The surface this binder covers is the edge of a β-strand, together with a neighbouring helix and short stretches of loop. It belongs to a nuclear transport factor 2 family protein from Alphaproteobacteria.

Target sequence: MTPEKETQSFAIPQAIAETLSRYIDGARSGDVALLRSAFTEGARVSGSYSGKPVSWSLQEFCDAVAKGGAAPGLEARVVSMESAGGAAMARLEAQNWRGTRYTDFFVLVRQGDGWRIDSKVFFAHARA

Starting minibinder, 63 residues long: MTATIKARLRGDVWRADLYLDGKYVKSYDIKGITQKERFKEIKKILSNNGVKEEDHVRYIDLN

Backbone model:
């Protein structure tokens, strides 16, 4: 089918949004492999979880997601995004991740012809 | 250069306002209401206006 068009892959907002979509889709479906594919191998995930500060390796984050399972009602919106060359950041507002609303701040790097999340810092809002 | 897209849902159509180096250039009506479709159109807008990978690119959802 269609191979990736190299001359048009520089369209950074689309490429970053595709990475964020893998993150969202992985979380929604409980597909940890898809979720992991959105991150660099050395990525860190930090924030507040169950009222406590956390700082996780990617593996620890993936383990936490696996324990929670699928989030079938999860909806997320990209609120802002910035990039320059191979560096980027984004803010995501997620609703109903198993009943919880999250604000995610991402820092991303280019790897190959795609993007990967290198850092996620999140805030879990109170349940409604 | 710095390219900025400010996007907002207006009626049934998303409107994207393009700024280059802080100056308004043009507005686009974006068909397709999914986030994925919206970013495909934003890619086209940026490419058609000479925005390069090394440029500073910003996207802001105003809703």
């Amino acid at each position: 089918m269609t191979p990736e068009k190299e001359t048009q892959s520089f369209a950074i907002p689309q490429a970053i949004a595709e990475t964020l979509s893998r993150y969202i889709d992985g979380a929604r479906s409980g597909d940890v492999a898809l979720l992991r594919s959105a991150f660099t191998e050395g990525a860190r995930v930090s924030g507040s979880y169950s009222g406590k500060p956390v700082s996780w390796s990617l593996q620890e984050f993936c383990d936490a997601v696996a324990k929670g399972g699928a989030a079938p009602g999860l909806e997320a919106r990209v609120v802002s995004m910035e990039s320059a060359g191979g560096a980027a950041m984004a803010r995501l507002e997620a609703q109903n991740w198993r009943g919880t609303r999250y604000t995610d701040f991402f820092v991303l790097v280019r790897q190959g012809d795609g993007w990967r999340i290198d850092s996620k810092v999140f805030f879990a809002h109170a349940r409604a | 250069m710095t390219a900025t897209i400010k996007a907002r849902l207006r009626g049934d159509v998303w409107r994207a306002d393009l700024y280059l180096d802080g100056k308004y250039v043009k507005s686009y009506d974006i068909k397709g209401i999914t986030q994925k479709e919206r970013f495909k159109e934003i890619k086209k807008i940026l490419s058609n206006n000479g925005v390069k990978e090394e440029d500073h690119v910003r996207y802001i959802d105003l809703n």

All structures and binding effects here are computed predictions that only experiments could confirm.

The binder lays its fourth strand along the target's Val79 to Ser83, while its first helix rests against the target's Pro13, Gln14 and Val78. Each swap is made in the working design, the best binder so far, and compared with it.

## R58L

The binder's Arg58, on the pairing strand, lies against the target's Glu82 and forms a salt bridge with it. What happens with leucine there?

The design ranks worse and is set aside. Leu58 still touches Glu82 but cannot pair with its charge, which probably explains the drop.

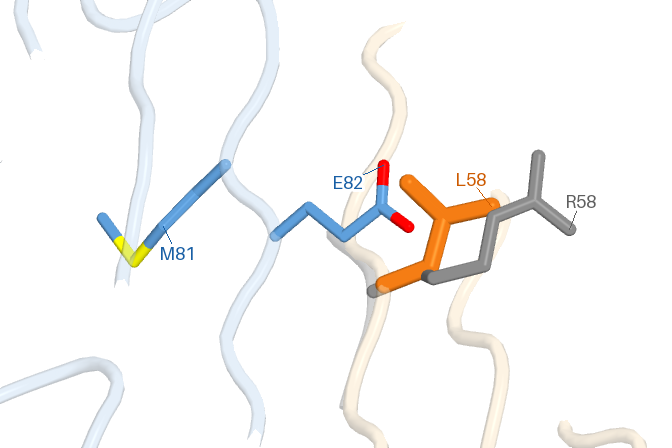
R58L beside the target's Met81 and Glu82, with the old side chain gray, the new one orange and target residues blue. In every panel, a dashed line is a polar contact in that particular model; the text follows the consensus of the predictions, so the two can differ.

## V57F

Next door, the binder's Val57 touches the target's Pro13 and shares a backbone hydrogen bond with Ser83. How does the larger phenylalanine fare?

It ranks far better, and V57F enters the working design. Phe57 keeps both contacts and also reaches the target's Phe10 and Met81. The ring appears to fill a hydrophobic space that valine is too short to span.

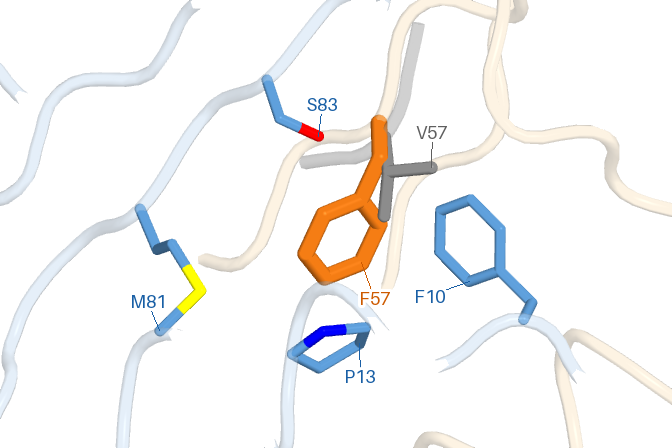
V57F among the target's Phe10, Pro13, Met81 and Ser83.

## V51I

Val51, in a binder loop, leans on the target's Phe10. What does the extra carbon of isoleucine do?

The ranking is about the same, so valine stays. Ile51 meets the same ring and finds no new partner.

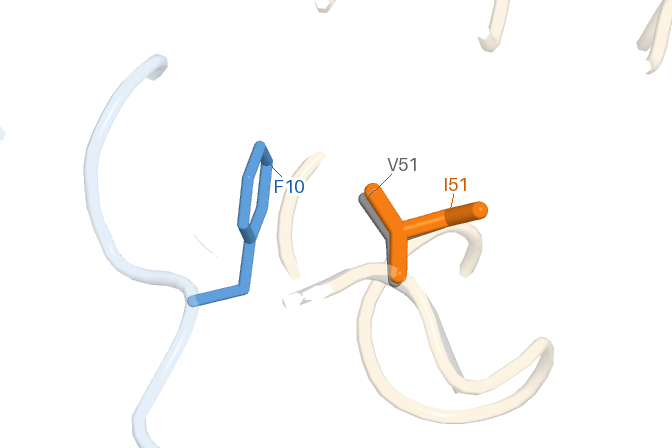
V51I next to the target's Phe10.

## E53R

The binder's loop residue Glu53 touches the target's Ile12, hydrogen-bonds backbone to backbone with Gly85 and forms a salt bridge with Arg110. What if arginine reverses its charge?

This design ranks about level and is not kept. Arg53 loses those contacts and puts a positive charge near Arg110. A new hydrogen bond from the binder's Gln35 to the backbone of the target's Ala76 may offset the cost.

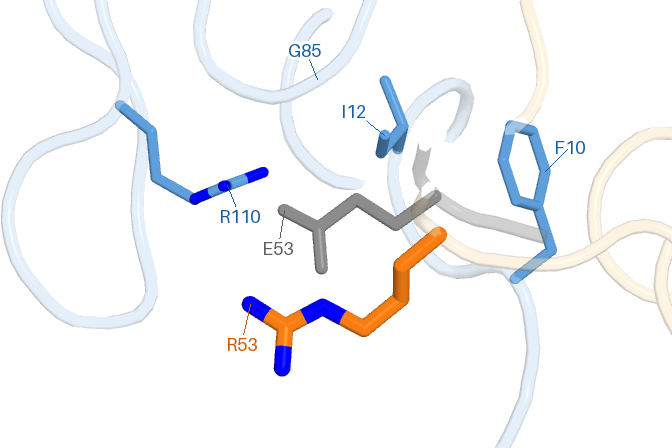
E53R with the target's Phe10, Ile12, Gly85 and Arg110.

## E53K

And what if lysine replaces that same Glu53, the partner of the target's Ile12, Gly85 and Arg110?

The result ranks far worse, and glutamate remains. Lys53 only grazes the target's Phe10, Ile12 and Gly85. Losing the salt bridge and backbone bond could contribute, but arginine loses them too, so the contacts do not fully explain the gap.

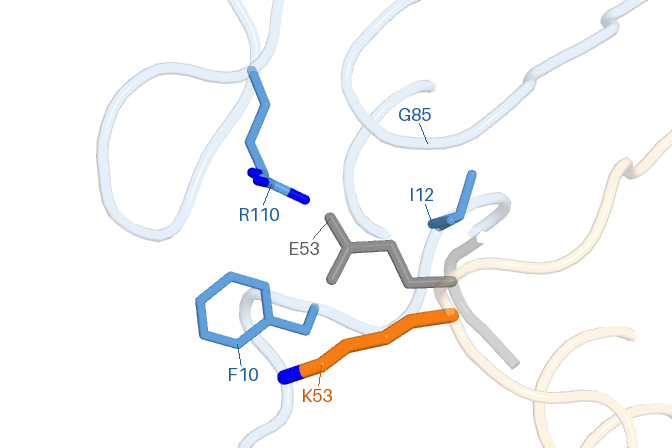
E53K near the target's Phe10, Ile12, Gly85 and Arg110.

## R58Y

Return to the binder's Arg58 and its salt bridge to the target's Glu82. How does tyrosine, with a ring and a hydroxyl, compare?

It ranks worse, leaving arginine in place. Like leucine, Tyr58 rests against Glu82 with no salt bridge. Two different neutral side chains now suggest that the charge matters here.

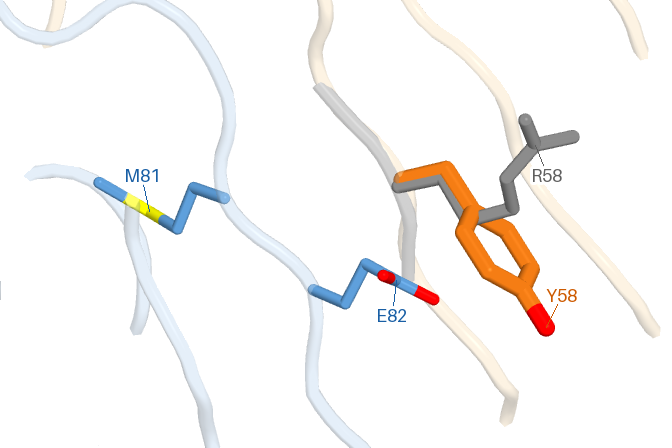
R58Y alongside the target's Met81 and Glu82.

## Y59N

The binder's Tyr59 lies across the target's Val78, Ser80 and Met81, with a backbone hydrogen bond to Met81. What follows a swap to the small, polar asparagine?

The design ranks far worse and is dropped. Its binding position cannot be predicted reliably, so there are no new contacts to read. Asparagine offers less surface and generally suits β-strands less well, either of which might unsettle the pairing.

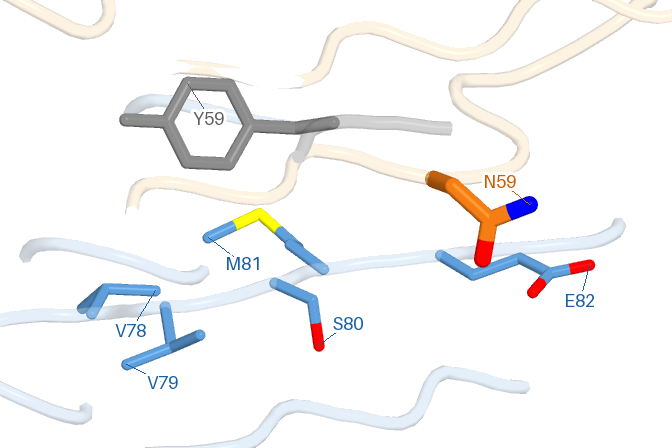
Y59N with the target's strand from Val78 to Glu82.

## K52S

Lys52, in the binder's loop, only brushes the target's Phe10. What comes of shortening it to serine?

Serine ranks worse and is not adopted. Ser52 has equally faint contact with Phe10, so the interface offers no clear reason.

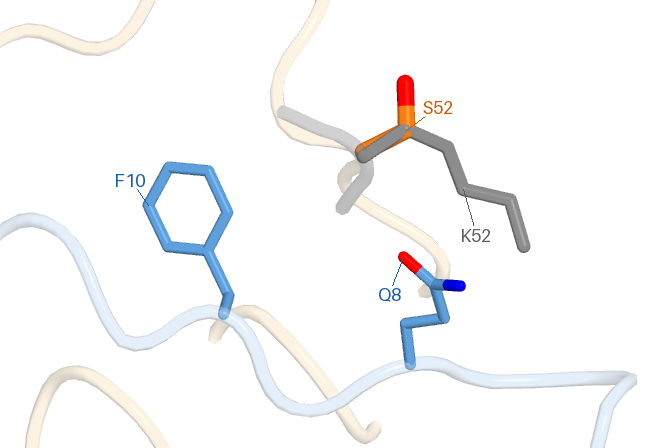
K52S near the target's Gln8 and Phe10.

## D61L

Farther along the binder's pairing strand, Asp61 touches the target's Val79 and shares a backbone hydrogen bond with it. Where does leucine place the design?

It ranks better, and D61L joins the working design. Leu61 keeps both contacts, and a nonpolar side chain plausibly suits Val79 more than a carboxylate does. New hydrogen bonds may also help: the binder's Gln35 reaches the target's Ala76, and the binder's Asn63 the target's Arg77.

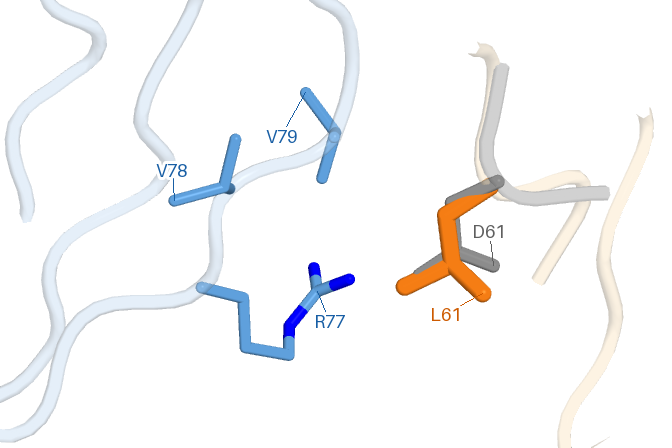
D61L beside the target's Arg77, Val78 and Val79.

## K52V

The binder's Lys52 still makes only glancing contact with the target's Phe10. What about the branched, nonpolar valine?

With this swap the design ranks better, so K52V is carried forward. Val52 hardly touches Phe10 either, and the bond between the binder's Asn63 and the target's Arg77 disappears. The contacts do not explain the gain. Perhaps valine restricts the loop's shape while serine leaves it freer.

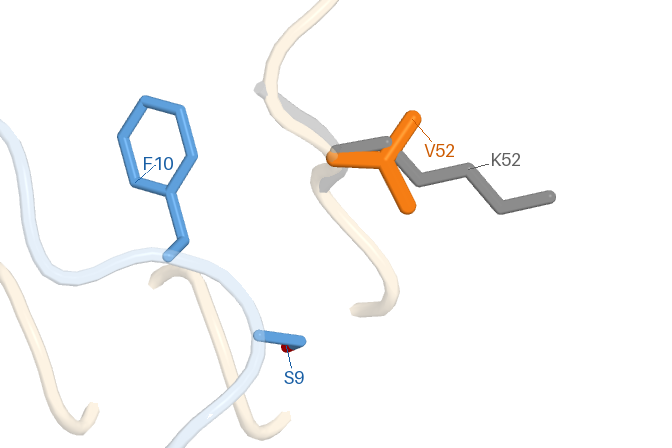
K52V near the target's Ser9 and Phe10.

## K36H

On the binder's helix, Lys36 just reaches the target's Ser21. How does histidine do there?

The two designs rank about alike, and lysine is retained. His36 skims the target's Glu18 instead, apparently trading one marginal contact for another.

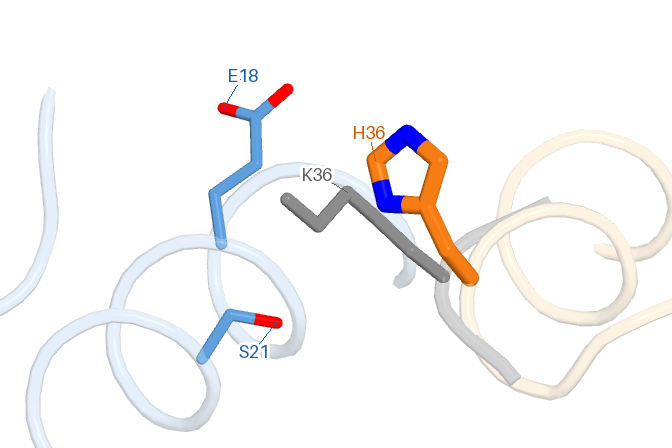
K36H with the target's Glu18 and Ser21.

## E53W

The binder's Glu53 now rests on the target's Gly85, shares a backbone hydrogen bond with it and pairs with Arg110. What does tryptophan bring?

This design ranks worse and is discarded. Trp53 keeps the backbone bond and covers the target's Gly85 and Gly86, but the salt bridge is gone. That may be a poor trade, although the level result with arginine shows that charge cannot be the whole story.

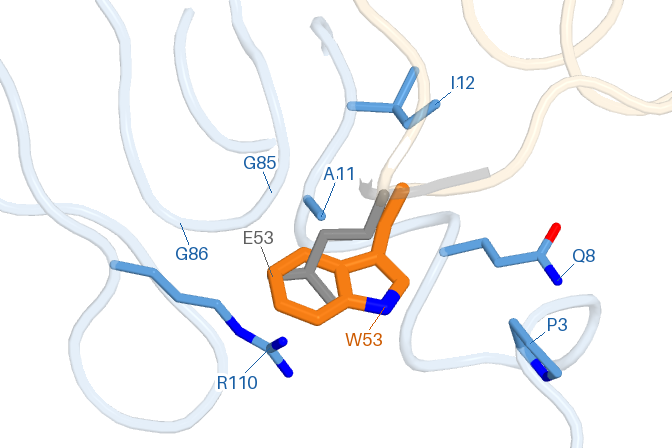
E53W amid target residues including Ile12, Gly85, Gly86 and Arg110.

## I42A

Ile42, on the binder's helix, sits against the target's Pro13. What happens when it is trimmed to alanine?

The ranking hardly moves, and isoleucine stays. Ala42 still touches Pro13, and the binder's Leu46 now meets that proline too, possibly making up for the lost bulk.

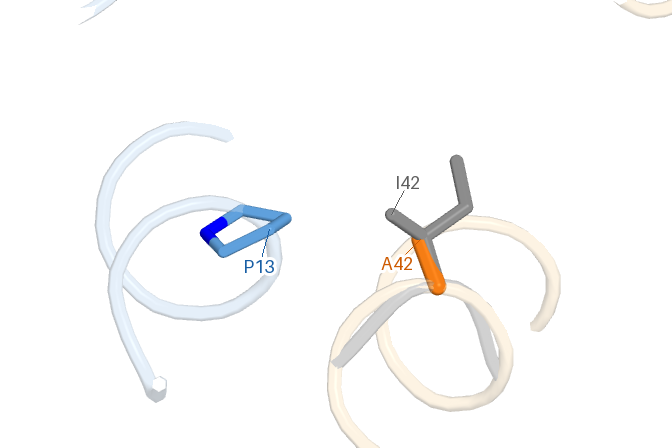
I42A next to the target's Pro13.

## S47Y

Also on the binder's helix, Ser47 hydrogen-bonds to the backbone of the target's Phe10. How does a swap to tyrosine turn out?

It ranks worse, so serine is kept. Tyr47 presses against Phe10, but the hydrogen bond goes, and the binder's Leu46, Val51 and Phe57 all lose their packing against that residue. The new ring seems to disrupt an existing cluster.

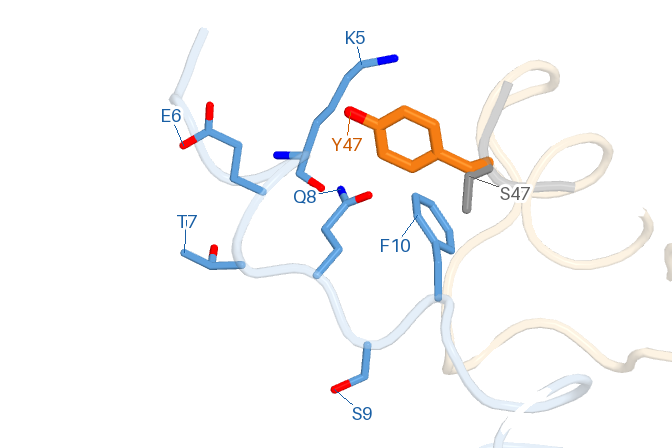
S47Y with the target's Lys5 through Phe10.

## F57N

The binder's Phe57 contacts the target's Phe10, Pro13 and Met81, and pairs through its backbone with Ser83. What is the effect of asparagine here?

The design ranks far worse, and phenylalanine remains. Asn57 holds only the backbone bond, and the binder's Ser47 loses its bond to the target's Phe10. Taken with valine, this suggests that the position depends on hydrophobic bulk.

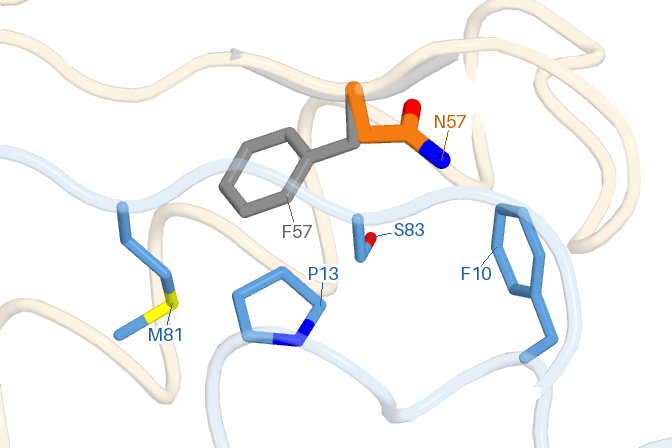
F57N among the target's Phe10, Pro13, Met81 and Ser83.

## K40M

Lys40, on the binder's helix, lies against the target's Gln14. What does methionine, similar in length but uncharged, change?

It ranks about the same and is not taken up. Met40 touches Gln14 as well, so this contact probably needs no positive charge.

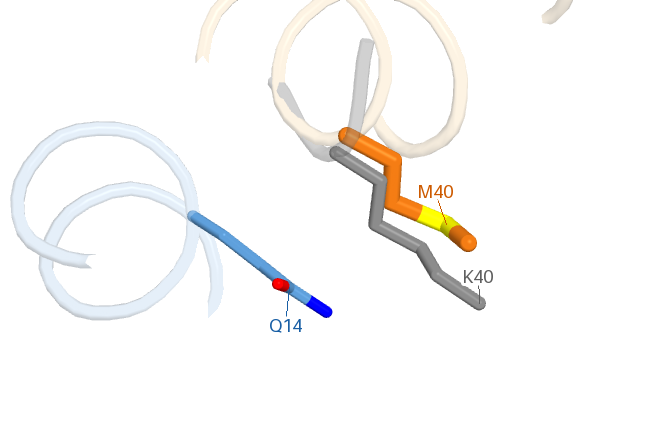
K40M beside the target's Gln14.

## What this target wants

The best design carries K52V, V57F and D61L. It ranks far better than the start, and its interface is predicted with confidence.

Final sequence: MTATIKARLRGDVWRADLYLDGKYVKSYDIKGITQKERFKEIKKILSNNGVVEEDHFRYILLN

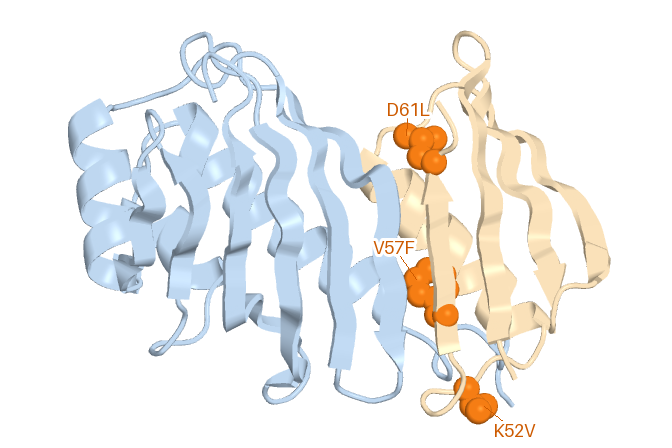
The whole final complex, with the target pale blue, the binder pale orange and the side chains changed by K52V, V57F and D61L as orange spheres.

The predictions favor a binder strand that pairs with the backbone of the target's Val79, Met81 and Ser83. Along that strand, they favor a large hydrophobic ring at 57 to reach the target's Phe10, Pro13 and Met81, a positive arginine at 58 facing Glu82, tyrosine at 59 over Ser80 and Met81, and nonpolar leucine at 61 against Val79.

In the binder's loop, valine is preferred at 52 for uncertain reasons, and nothing tried improves on glutamate at 53, though arginine ties. On its helix, the small, hydrogen-bonding Ser47 suits the target's Phe10. The binder's Gln35, Phe39 and Lys43 also form part of the modelled interface but are untested, while positions 36, 40, 42 and 51 each tolerate the one swap tried.

The predictions argue against small polar residues at binder positions 57 and 59, neutral ones at 58, lysine or tryptophan at 53, serine at 52, and a bulky ring at 47.